# Antibody substitutions against a bacterial DUF4926 protein

The binder, an antibody Fv, covers a patch of β-strands and adjoining loops on a bacterial DUF4926 domain-containing protein. The surface mixes acidic side chains with hydrophobic and aromatic ones.

Target: MNFKELETVVLNRDLPEHRLRQGDLGAVVHVYEPDGLEVEFVSASGKTEALVTLKSSDVRAVADGDLVAVRRLDRSA

Starting Fv: VH: EVQLVESGGGLVQPGGSLRLSCAASGFTLDDYSMHWVRQAPGKGLEWVASIYLDYGYESYADSVKGRFTISADTSKNTAYLQMNSLRAEDTAVYYCARYYIYTRRVKTTTAYWGQGTLVTVSS VL: DIQMTQSPSSLSASVGDRVTITCRASQSDTFALAWYQQKPGKAPKLLIYSATSLESGVPSRFSGSRSGTDFTLTISSLQPEDFATYYCQQRDTTTEIYTFGQGTKVEIK

Structure prediction before any mutation:
Amino acid sequence: MNFKELETVVLNRDLPEHRLRQGDLGAVVHVYEPDGLEVEFVSASGKTEALVTLKSSDVRAVADGDLVAVRRLDRSA
Amino acid sequence: EVQLVESGGGLVQPGGSLRLSCAASGFTLDDYSMHWVRQAPGKGLEWVASIYLDYGYESYADSVKGRFTISADTSKNTAYLQMNSLRAEDTAVYYCARYYIYTRRVKTTTAYWGQGTLVTVSS
Amino acid sequence: DIQMTQSPSSLSASVGDRVTITCRASQSDTFALAWYQQKPGKAPKLLIYSATSLESGVPSRFSGSRSGTDFTLTISSLQPEDFATYYCQQRDTTTEIYTFGQGTKVEIK
Repeated sequence: MNFKELETVVLNRDLPEHRLRQGDLGAVVHVYEPDGLEVEFVSASGKTEALVTLKSSDVRAVADGDLVAVRRLDRSA
Repeated sequence: EVQLVESGGGLVQPGGSLRLSCAASGFTLDDYSMHWVRQAPGKGLEWVASIYLDYGYESYADSVKGRFTISADTSKNTAYLQMNSLRAEDTAVYYCARYYIYTRRVKTTTAYWGQGTLVTVSS
Repeated sequence: DIQMTQSPSSLSASVGDRVTITCRASQSDTFALAWYQQKPGKAPKLLIYSATSLESGVPSRFSGSRSGTDFTLTISSLQPEDFATYYCQQRDTTTEIYTFGQGTKVEIK
């Protein structure tokens, strides 16, 4: 599946080094053809929380029936 | 117009400390990642440390972890590298760099490097 | 720990030759590889970013390609100003560690 710059995507796996989990929302900020993405994960207040290079298989498009929910970041070391 | 100017290099004895500065002009540090890269005489490039100001993240090469600290002062538009417990193998030219980056706000395709500052660790 | 294996470590070539330098990443999720040129006494200069994209102001004889974990810098017709050392560089976004290849010195035959 092809993704576009500034498209919202859903993380399909945990990224514990970045305190991110499956289901977290990110924005595509660059496309590395054919199978790579640069994805920026942002807090609800607009702060960048992570900037991650992912395989396109590590994300999915937002789907009908997705509800936006708030998950607080884990502050443990 | 973008410039990076390193300073603070010099001769220091093993076990000593130095603080390197990287004064930036032509852009503000807030939106960018800043990096220190070193090159020992006659050797290749070695990444040392990075700081990502927007999300407050720092990372270090294993060779310097626990001894070096990267920081920045946005009011002075300057990045720093505090180097403690210096060893002979830390002798190198130290470059400050701004790498290309992609975010929602910044999409730059240009990397900028300073001219380097020499650090010599010798008895 | 991501490792970059750059080859060859040096090569001799003549003006007009096609030159190819390779970096191999240890992990399949490496995408954003950069290529730098460095001349003695100077800071490195970016040639290629994002594995395949030519930096502004860099001659079109330089090109980059990616096939899986193999990354290639090609100079289609070597010029006198291209005698330099070339480095690849990548970022592991899991650990936020950056790694340079060992370098390739391109010398006049």

All structures and binding effects are model predictions, and experiments might disagree. Numbering runs sequentially along each chain. Binder residues are marked VH or VL; unmarked residues are the target's. Each trial modifies the reference, the best design so far, and is compared with it.

## Trial 1: VL F31P and T93E

Q: What do proline in CDR-L1 and glutamate in CDR-L3 do?

A: The pair is predicted to be damaging and is dropped. VL Phe31 normally lies against Tyr32, Asp35, Gly36, Thr53 and Lys55, while VL Thr93 hydrogen-bonds to His18 and Thr53. The variant cannot be placed reliably, so either substitution could be responsible.

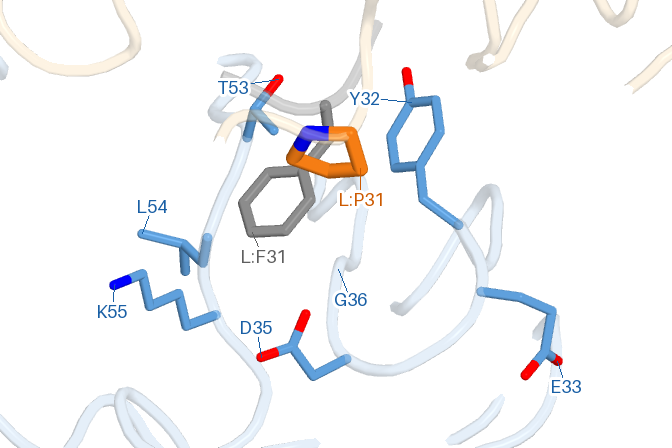
VL F31P near Tyr32, Gly36 and Lys55, with the old side chain gray, the new one orange and target residues blue. The close-ups each come from a single predicted structure, whose polar contacts are dashed; a bond that most other predictions lack is treated as absent in the text.

## Trial 2: VH Y55Q and VL T93P

Q: What follows from glutamine in CDR-H2 and proline in CDR-L3?

A: The modelled interaction gets weaker, and the reference stays. VH Tyr55 ordinarily rests on Thr48 and Glu49. The new arrangement is uncertain, though proline lacks the amide hydrogen that VL Thr93 may use in backbone bonding.

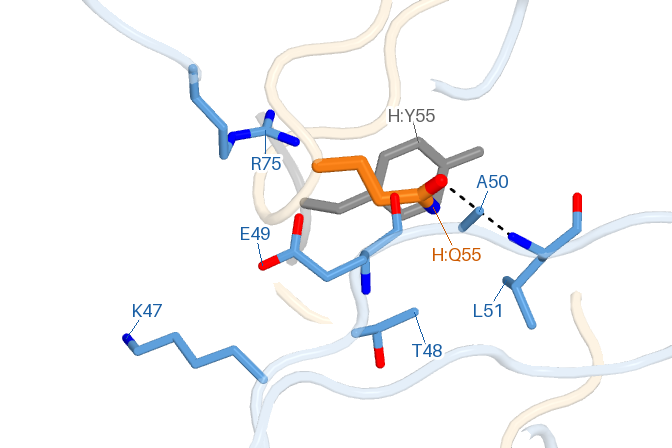
VH Y55Q near Thr48 and Glu49.

## Trial 3: VH Y102F with VL A32N, E55A and T94I

Q: How does this set, spread over both chains, fare?

A: It is expected to enhance affinity and becomes the reference. VH Phe102 keeps Val29 and His30, VL Asn32 keeps Tyr32, and VL position 55 remains without steady contact. VL Ile94 retains Glu17 and adds a backbone hydrogen bond to His18. The VL Arg66–Asp35 salt bridge and VL Arg91–Leu51 hydrogen bond disappear. No substitution can be credited alone.

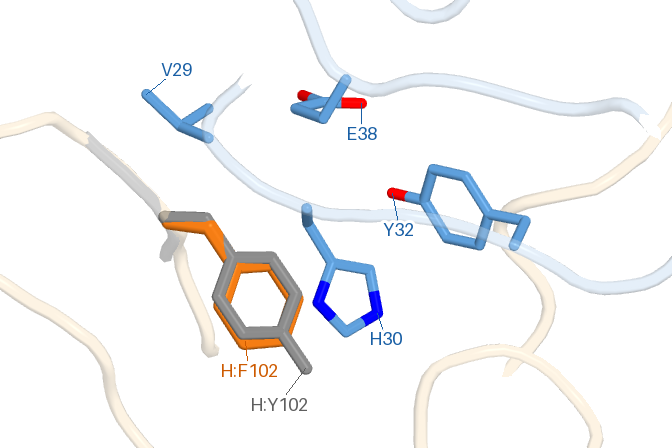
VH Y102F near Val29 and His30.

## Trial 4: VH K107L

Q: What happens when leucine replaces this CDR-H3 lysine?

A: The substitution is predicted to be damaging and is discarded. VH Lys107 forms a salt bridge with Glu5, which neutral leucine cannot make. No dependable complex emerges, suggesting that the charge pair matters.

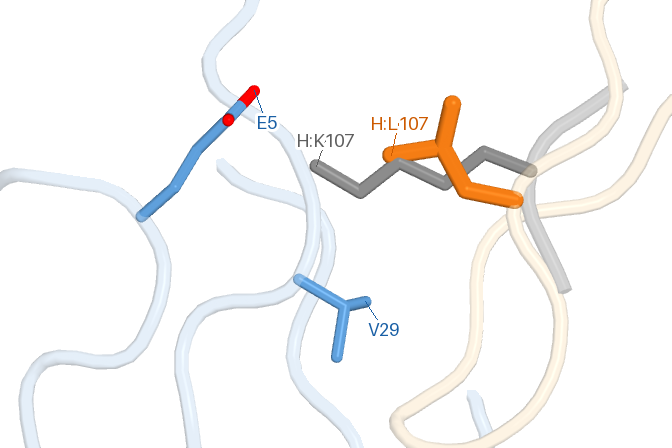
VH K107L near Glu5 and Val29.

## Trial 5: VH Y55P and VL I94T

Q: What comes of proline in CDR-H2 and restoring threonine in CDR-L3?

A: The pair is predicted to be tolerated, leaving the reference unchanged. VH Pro55 keeps Thr48 and Glu49 but loses the tyrosine's reach to Ala50 and Leu51. VL Thr94 gives up the His18 bond, while VL Arg91 regains its bond to Leu51, perhaps compensating.

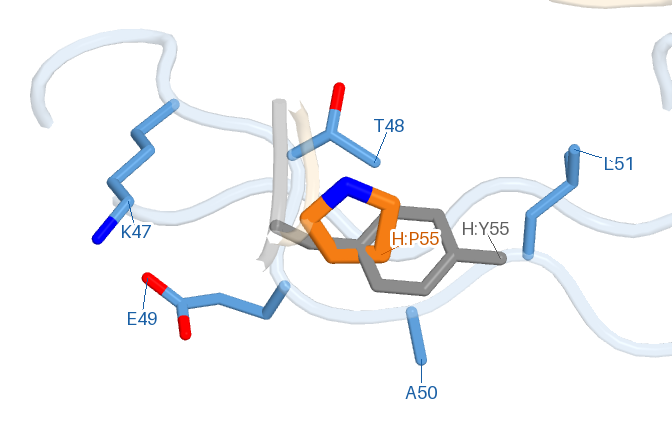
VH Y55P near Thr48, Glu49, Ala50 and Leu51.

## Trial 6: VH Y55K and T103R with VL D29Q and T93A

Q: What does this more positively charged combination do?

A: The modelled interaction gets much weaker, and the set is dropped. It alters the packing residue VH Tyr55, the lightly engaged VH Thr103, VL Asp29 beside Lys55, and the hydrogen-bonding VL Thr93. With no trustworthy structure, the cause is unresolved.

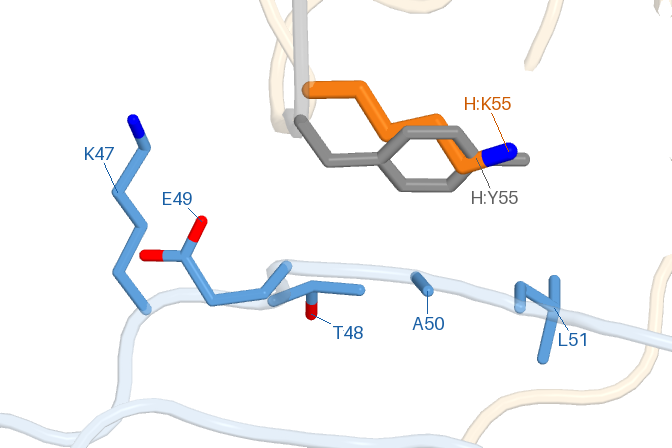
VH Y55K near Thr48, Glu49 and Leu51.

## Trial 7: VH Y57Q

Q: How does glutamine compare with this CDR-H2 tyrosine?

A: Predicted affinity is about the same, so the reference stands. VH Tyr57 only grazes Glu17 and glutamine makes no lasting contact, so there is probably little to lose.

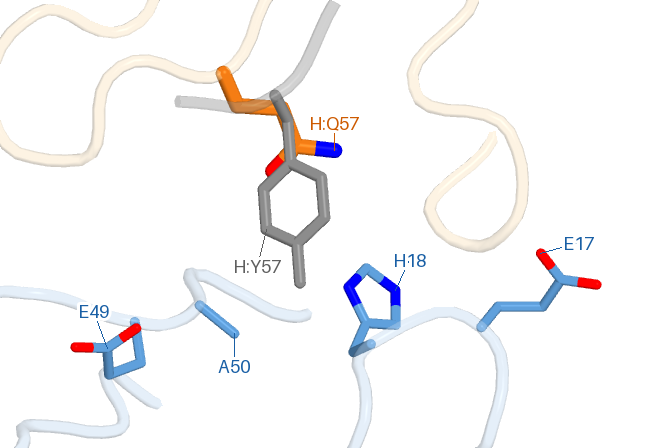
VH Y57Q near Glu17 and His18.

## Trial 8: VH R104K

Q: What is the effect of exchanging basic residues in CDR-H3?

A: The exchange is expected to reduce affinity and is not kept. VH Arg104 lies against Ala27, Glu40 and Val42, holding Glu40 through a salt bridge and a backbone hydrogen bond. The lysine variant's placement is uncertain. Arginine's flat, hydrogen-bonding guanidinium group seems to offer more than charge.

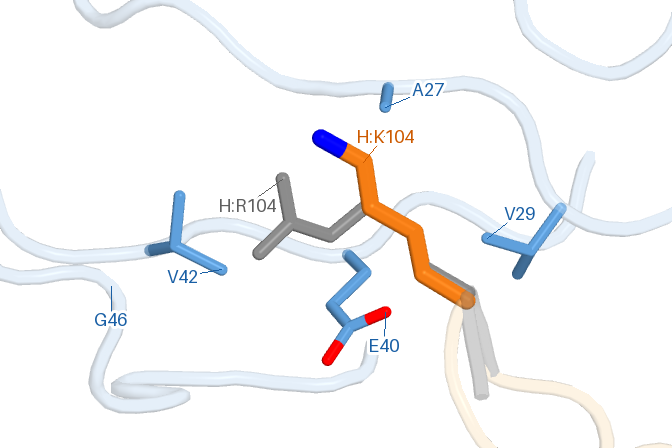
VH R104K near Ala27, Glu40 and Val42.

## Trial 9: VH D54G and VL S50N

Q: What do glycine in CDR-H2 and asparagine in CDR-L2 bring?

A: They are predicted to be tolerated, without displacing the reference. Removing VH Asp54 relieves a like-charge approach to Glu40 but sacrifices a hydrogen bond to Thr48. VL Asn50 bonds to Tyr32 where serine bonds to His30. These trades may cancel.

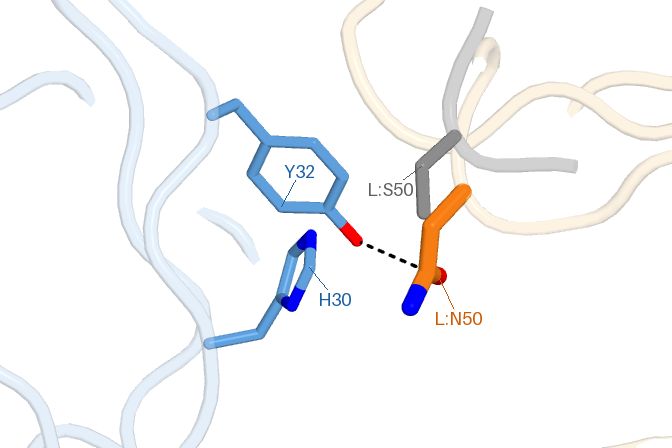
VL S50N near His30 and Tyr32.

## Trial 10: VL E96Y

Q: What happens when this CDR-L3 glutamate becomes tyrosine?

A: The substitution is predicted to be advantageous and is carried forward. VL Tyr96 keeps the His18 contact and adds a hydrogen bond to the Leu51 backbone. The loop adjusts, with VL Thr93 losing its His18 bond and gaining one to Glu38. A longer, neutral side chain plausibly suits this acidic surface.

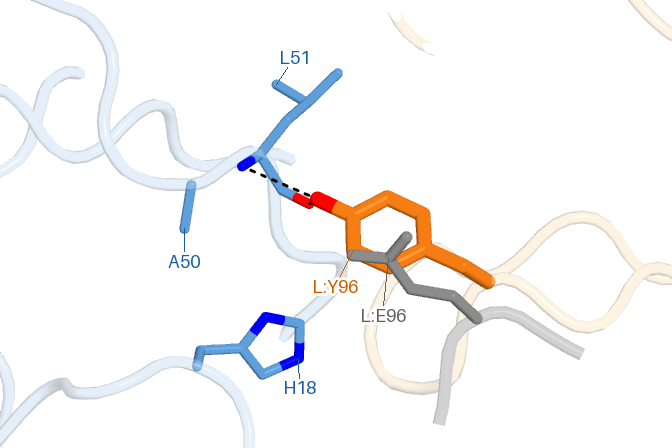
VL E96Y near His18, Ala50 and Leu51.

## Trial 11: VH I101P, T103L and K107R with VL F31Y

Q: How does reworking CDR-H3 alongside a CDR-L1 tyrosine turn out?

A: The modelled interaction gets weaker, and the set is dropped. VH Leu103 packs against Glu40, VH Arg107 preserves the Glu5 salt bridge, and VL Tyr31 adds hydrogen bonding to Asp35. However, VH Pro101 largely loses the isoleucine's contact with Leu51, and VH Asp54 releases Thr48. Those losses may outweigh the gains.

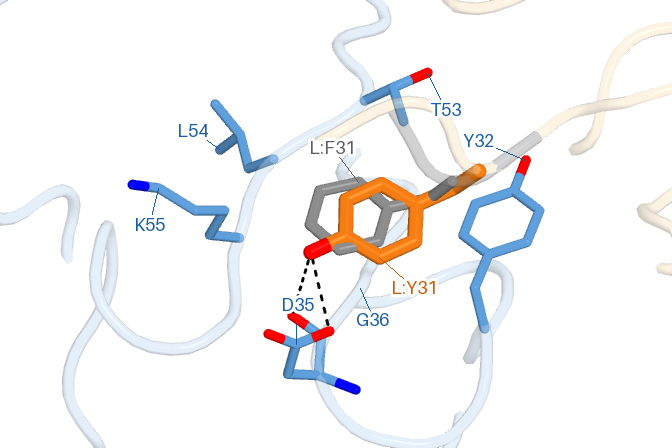
VL F31Y near Tyr32, Asp35 and Lys55.

## Trial 12: VL F31L and N32F

Q: What if the CDR-L1 phenylalanine shifts along, with leucine in its place?

A: This is expected to reduce affinity, so the reference stays. VL Leu31 loses Tyr32 and Asp35, while VL Phe32 only brushes Tyr32, where asparagine packs and hydrogen-bonds. A looser hold on Tyr32 is a likely cause.

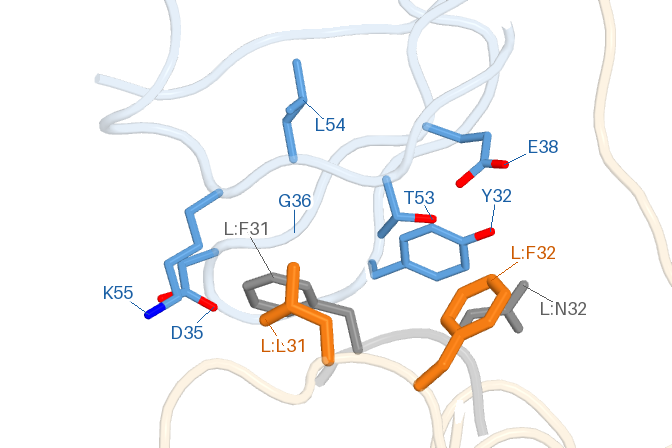
VL F31L and N32F near Tyr32, Asp35 and Gly36.

## Trial 13: VH I101N and VL F31I

Q: What do asparagine in CDR-H3 and isoleucine in CDR-L1 do?

A: Together they are predicted to be damaging and are discarded. Polar VH Asn101 scarcely reaches Leu51, VL Ile31 loses Asp35, and VH Asp54 again releases Thr48. Reduced packing at either substituted position could explain the result.

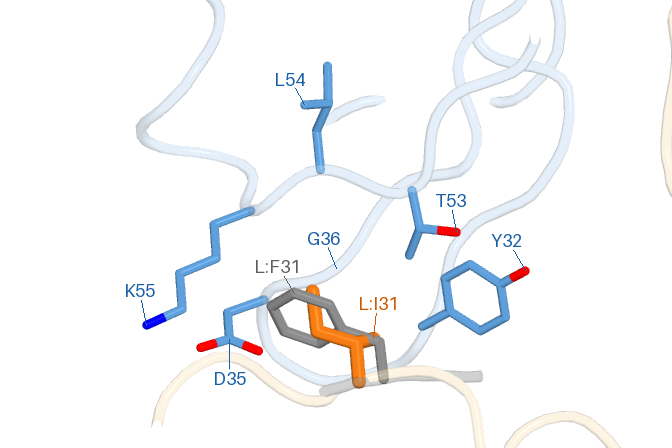
VL F31I near Tyr32, Asp35 and Thr53.

## Trial 14: VL R91Y

Q: How does tyrosine compare with this CDR-L3 arginine?

A: The modelled interaction gets weaker, and arginine stays. Direct contacts explain little: VL Arg91 merely skims Thr53 here, and tyrosine has no steady partner. Lost positive charge near Glu38, its salt-bridge partner in the starting design, may matter, as may shifts in neighbouring contacts.

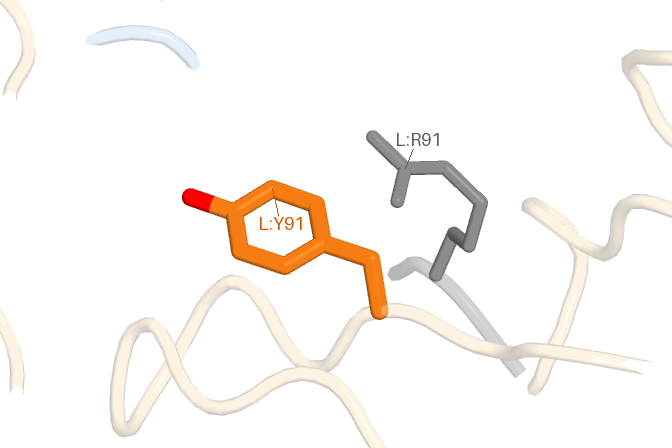
VL R91Y, with no target residue close enough to draw.

## Trial 15: VL N32R and T93G

Q: What follows from arginine in CDR-L1 and glycine in CDR-L3?

A: The pair is expected to enhance affinity and becomes the reference. VL Arg32 packs against Tyr32 without the asparagine's hydrogen bond. VL Gly93 sheds threonine's side-chain bonds but pairs backbone to backbone with Thr53. VL Arg91 regains its Glu38 salt bridge, and VL Phe31 reaches Pro34. Added charge or loop flexibility could be helping.

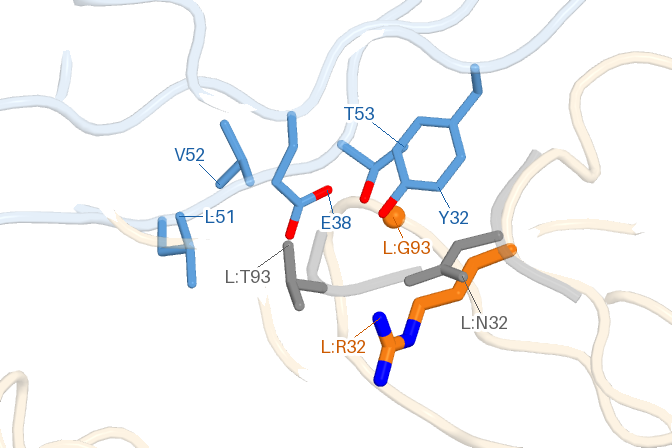
VL T93G and N32R near Tyr32, Glu38 and Thr53.

## Trial 16: VL G93S and Y96L

Q: What do serine and leucine do within CDR-L3?

A: They are predicted to be tolerated, and the reference is retained. VL Ser93 preserves the Thr53 backbone bond and adds packing there. VL Leu96 loses tyrosine's hydrogen bonds to Glu38, Leu51 and Val52, surprisingly without a net cost. Perhaps removing glutamate explains part of the gain in trial 10.

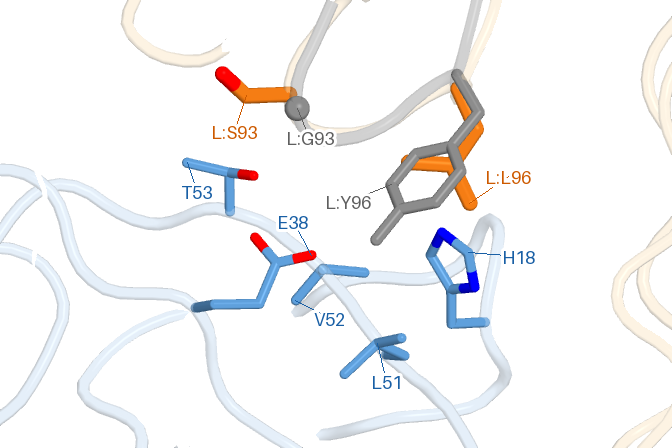
VL Y96L and G93S near Glu38, Leu51 and Thr53.

## Trial 17: VH R104N and R105T

Q: What happens when adjacent CDR-H3 arginines become neutral?

A: The modelled interaction gets weaker, so both arginines stay. VH Asn104 hydrogen-bonds to Glu40 but loses the salt bridge and the reach to Val42, Gly46 and Thr48. VH Arg105 only brushes Thr48 and threonine makes no steady contact, making VH position 104 the likelier cause.

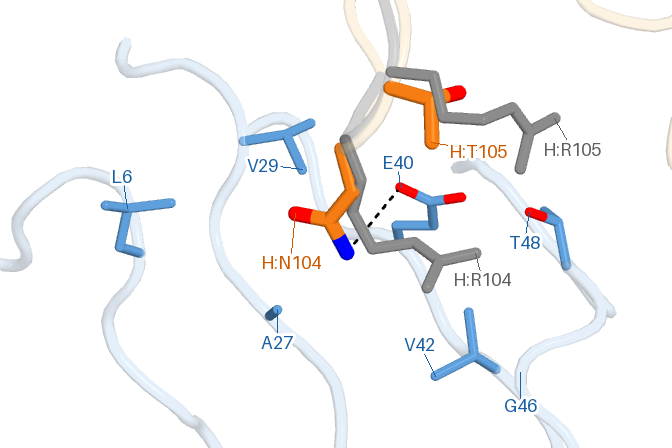
VH R104N and R105T near Glu40, Val42 and Thr48.

## Trial 18: VH R105S and VL F31G

Q: How do serine in CDR-H3 and glycine in CDR-L1 fare?

A: They are predicted to be damaging and are dropped. VH Ser105 forfeits only a faint Thr48 contact, whereas VL Gly31 trades the ring's broad packing for a glancing touch on Tyr32, probably the greater loss.

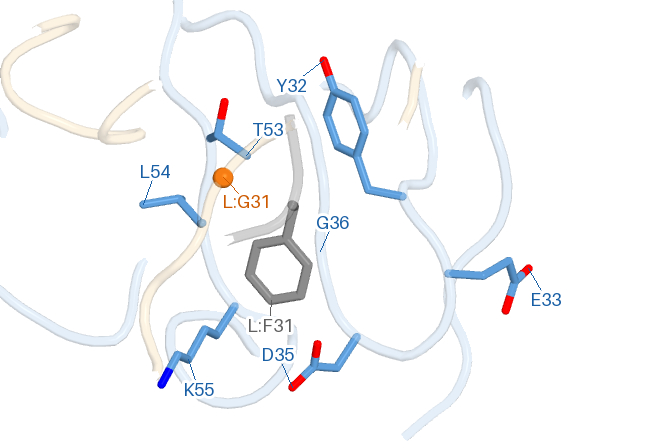
VL F31G near Tyr32, Gly36 and Lys55.

## The resulting design

The best design comes from trial 15 and carries VH Y102F with VL A32R, E55A, T93G, T94I and E96Y. It is predicted to bind far more strongly than the starting Fv, with moderate confidence in the modelled interface.

Final Fv: VH: EVQLVESGGGLVQPGGSLRLSCAASGFTLDDYSMHWVRQAPGKGLEWVASIYLDYGYESYADSVKGRFTISADTSKNTAYLQMNSLRAEDTAVYYCARYYIFTRRVKTTTAYWGQGTLVTVSS VL: DIQMTQSPSSLSASVGDRVTITCRASQSDTFRLAWYQQKPGKAPKLLIYSATSLASGVPSRFSGSRSGTDFTLTISSLQPEDFATYYCQQRDGITYIYTFGQGTKVEIK

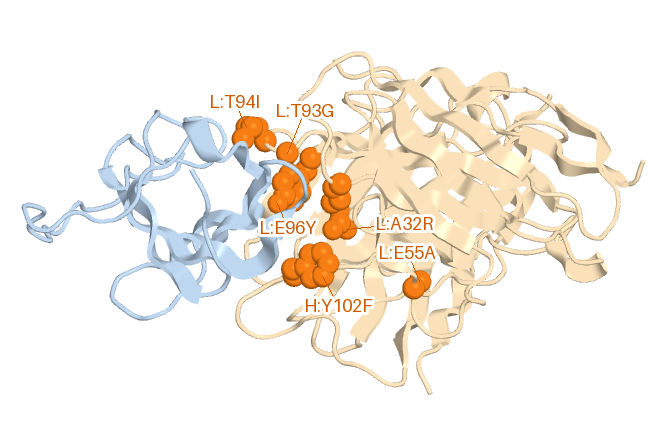
The final complex, with the target pale blue, the binder pale orange and side chains that differ from the start as orange spheres.

## What this target wants

The predictions favor positive charges facing the target's glutamates: VH Arg104 at Glu40, where lysine falls short, VH Lys107 at Glu5, and VL Arg91 near Glu38. They also favor VL Phe31 across the Tyr32–Lys55 patch and hydrophobic VH Ile101 against Leu51, although these positions are only tested alongside other substitutions.

In CDR-L3, the models prefer a neutral residue such as tyrosine to glutamate at VL 96, and accept glycine or serine at VL 93 for backbone pairing with Thr53. VL Arg32 against Tyr32 and VH Phe102 against His30 belong to favorable combinations, while VH 54 and 57 and VL 50 appear more forgiving.

On these predictions, avoid neutralizing the basic anchors, shrinking the side chain at VL 31, or giving up the packing on Leu51 from VH 101.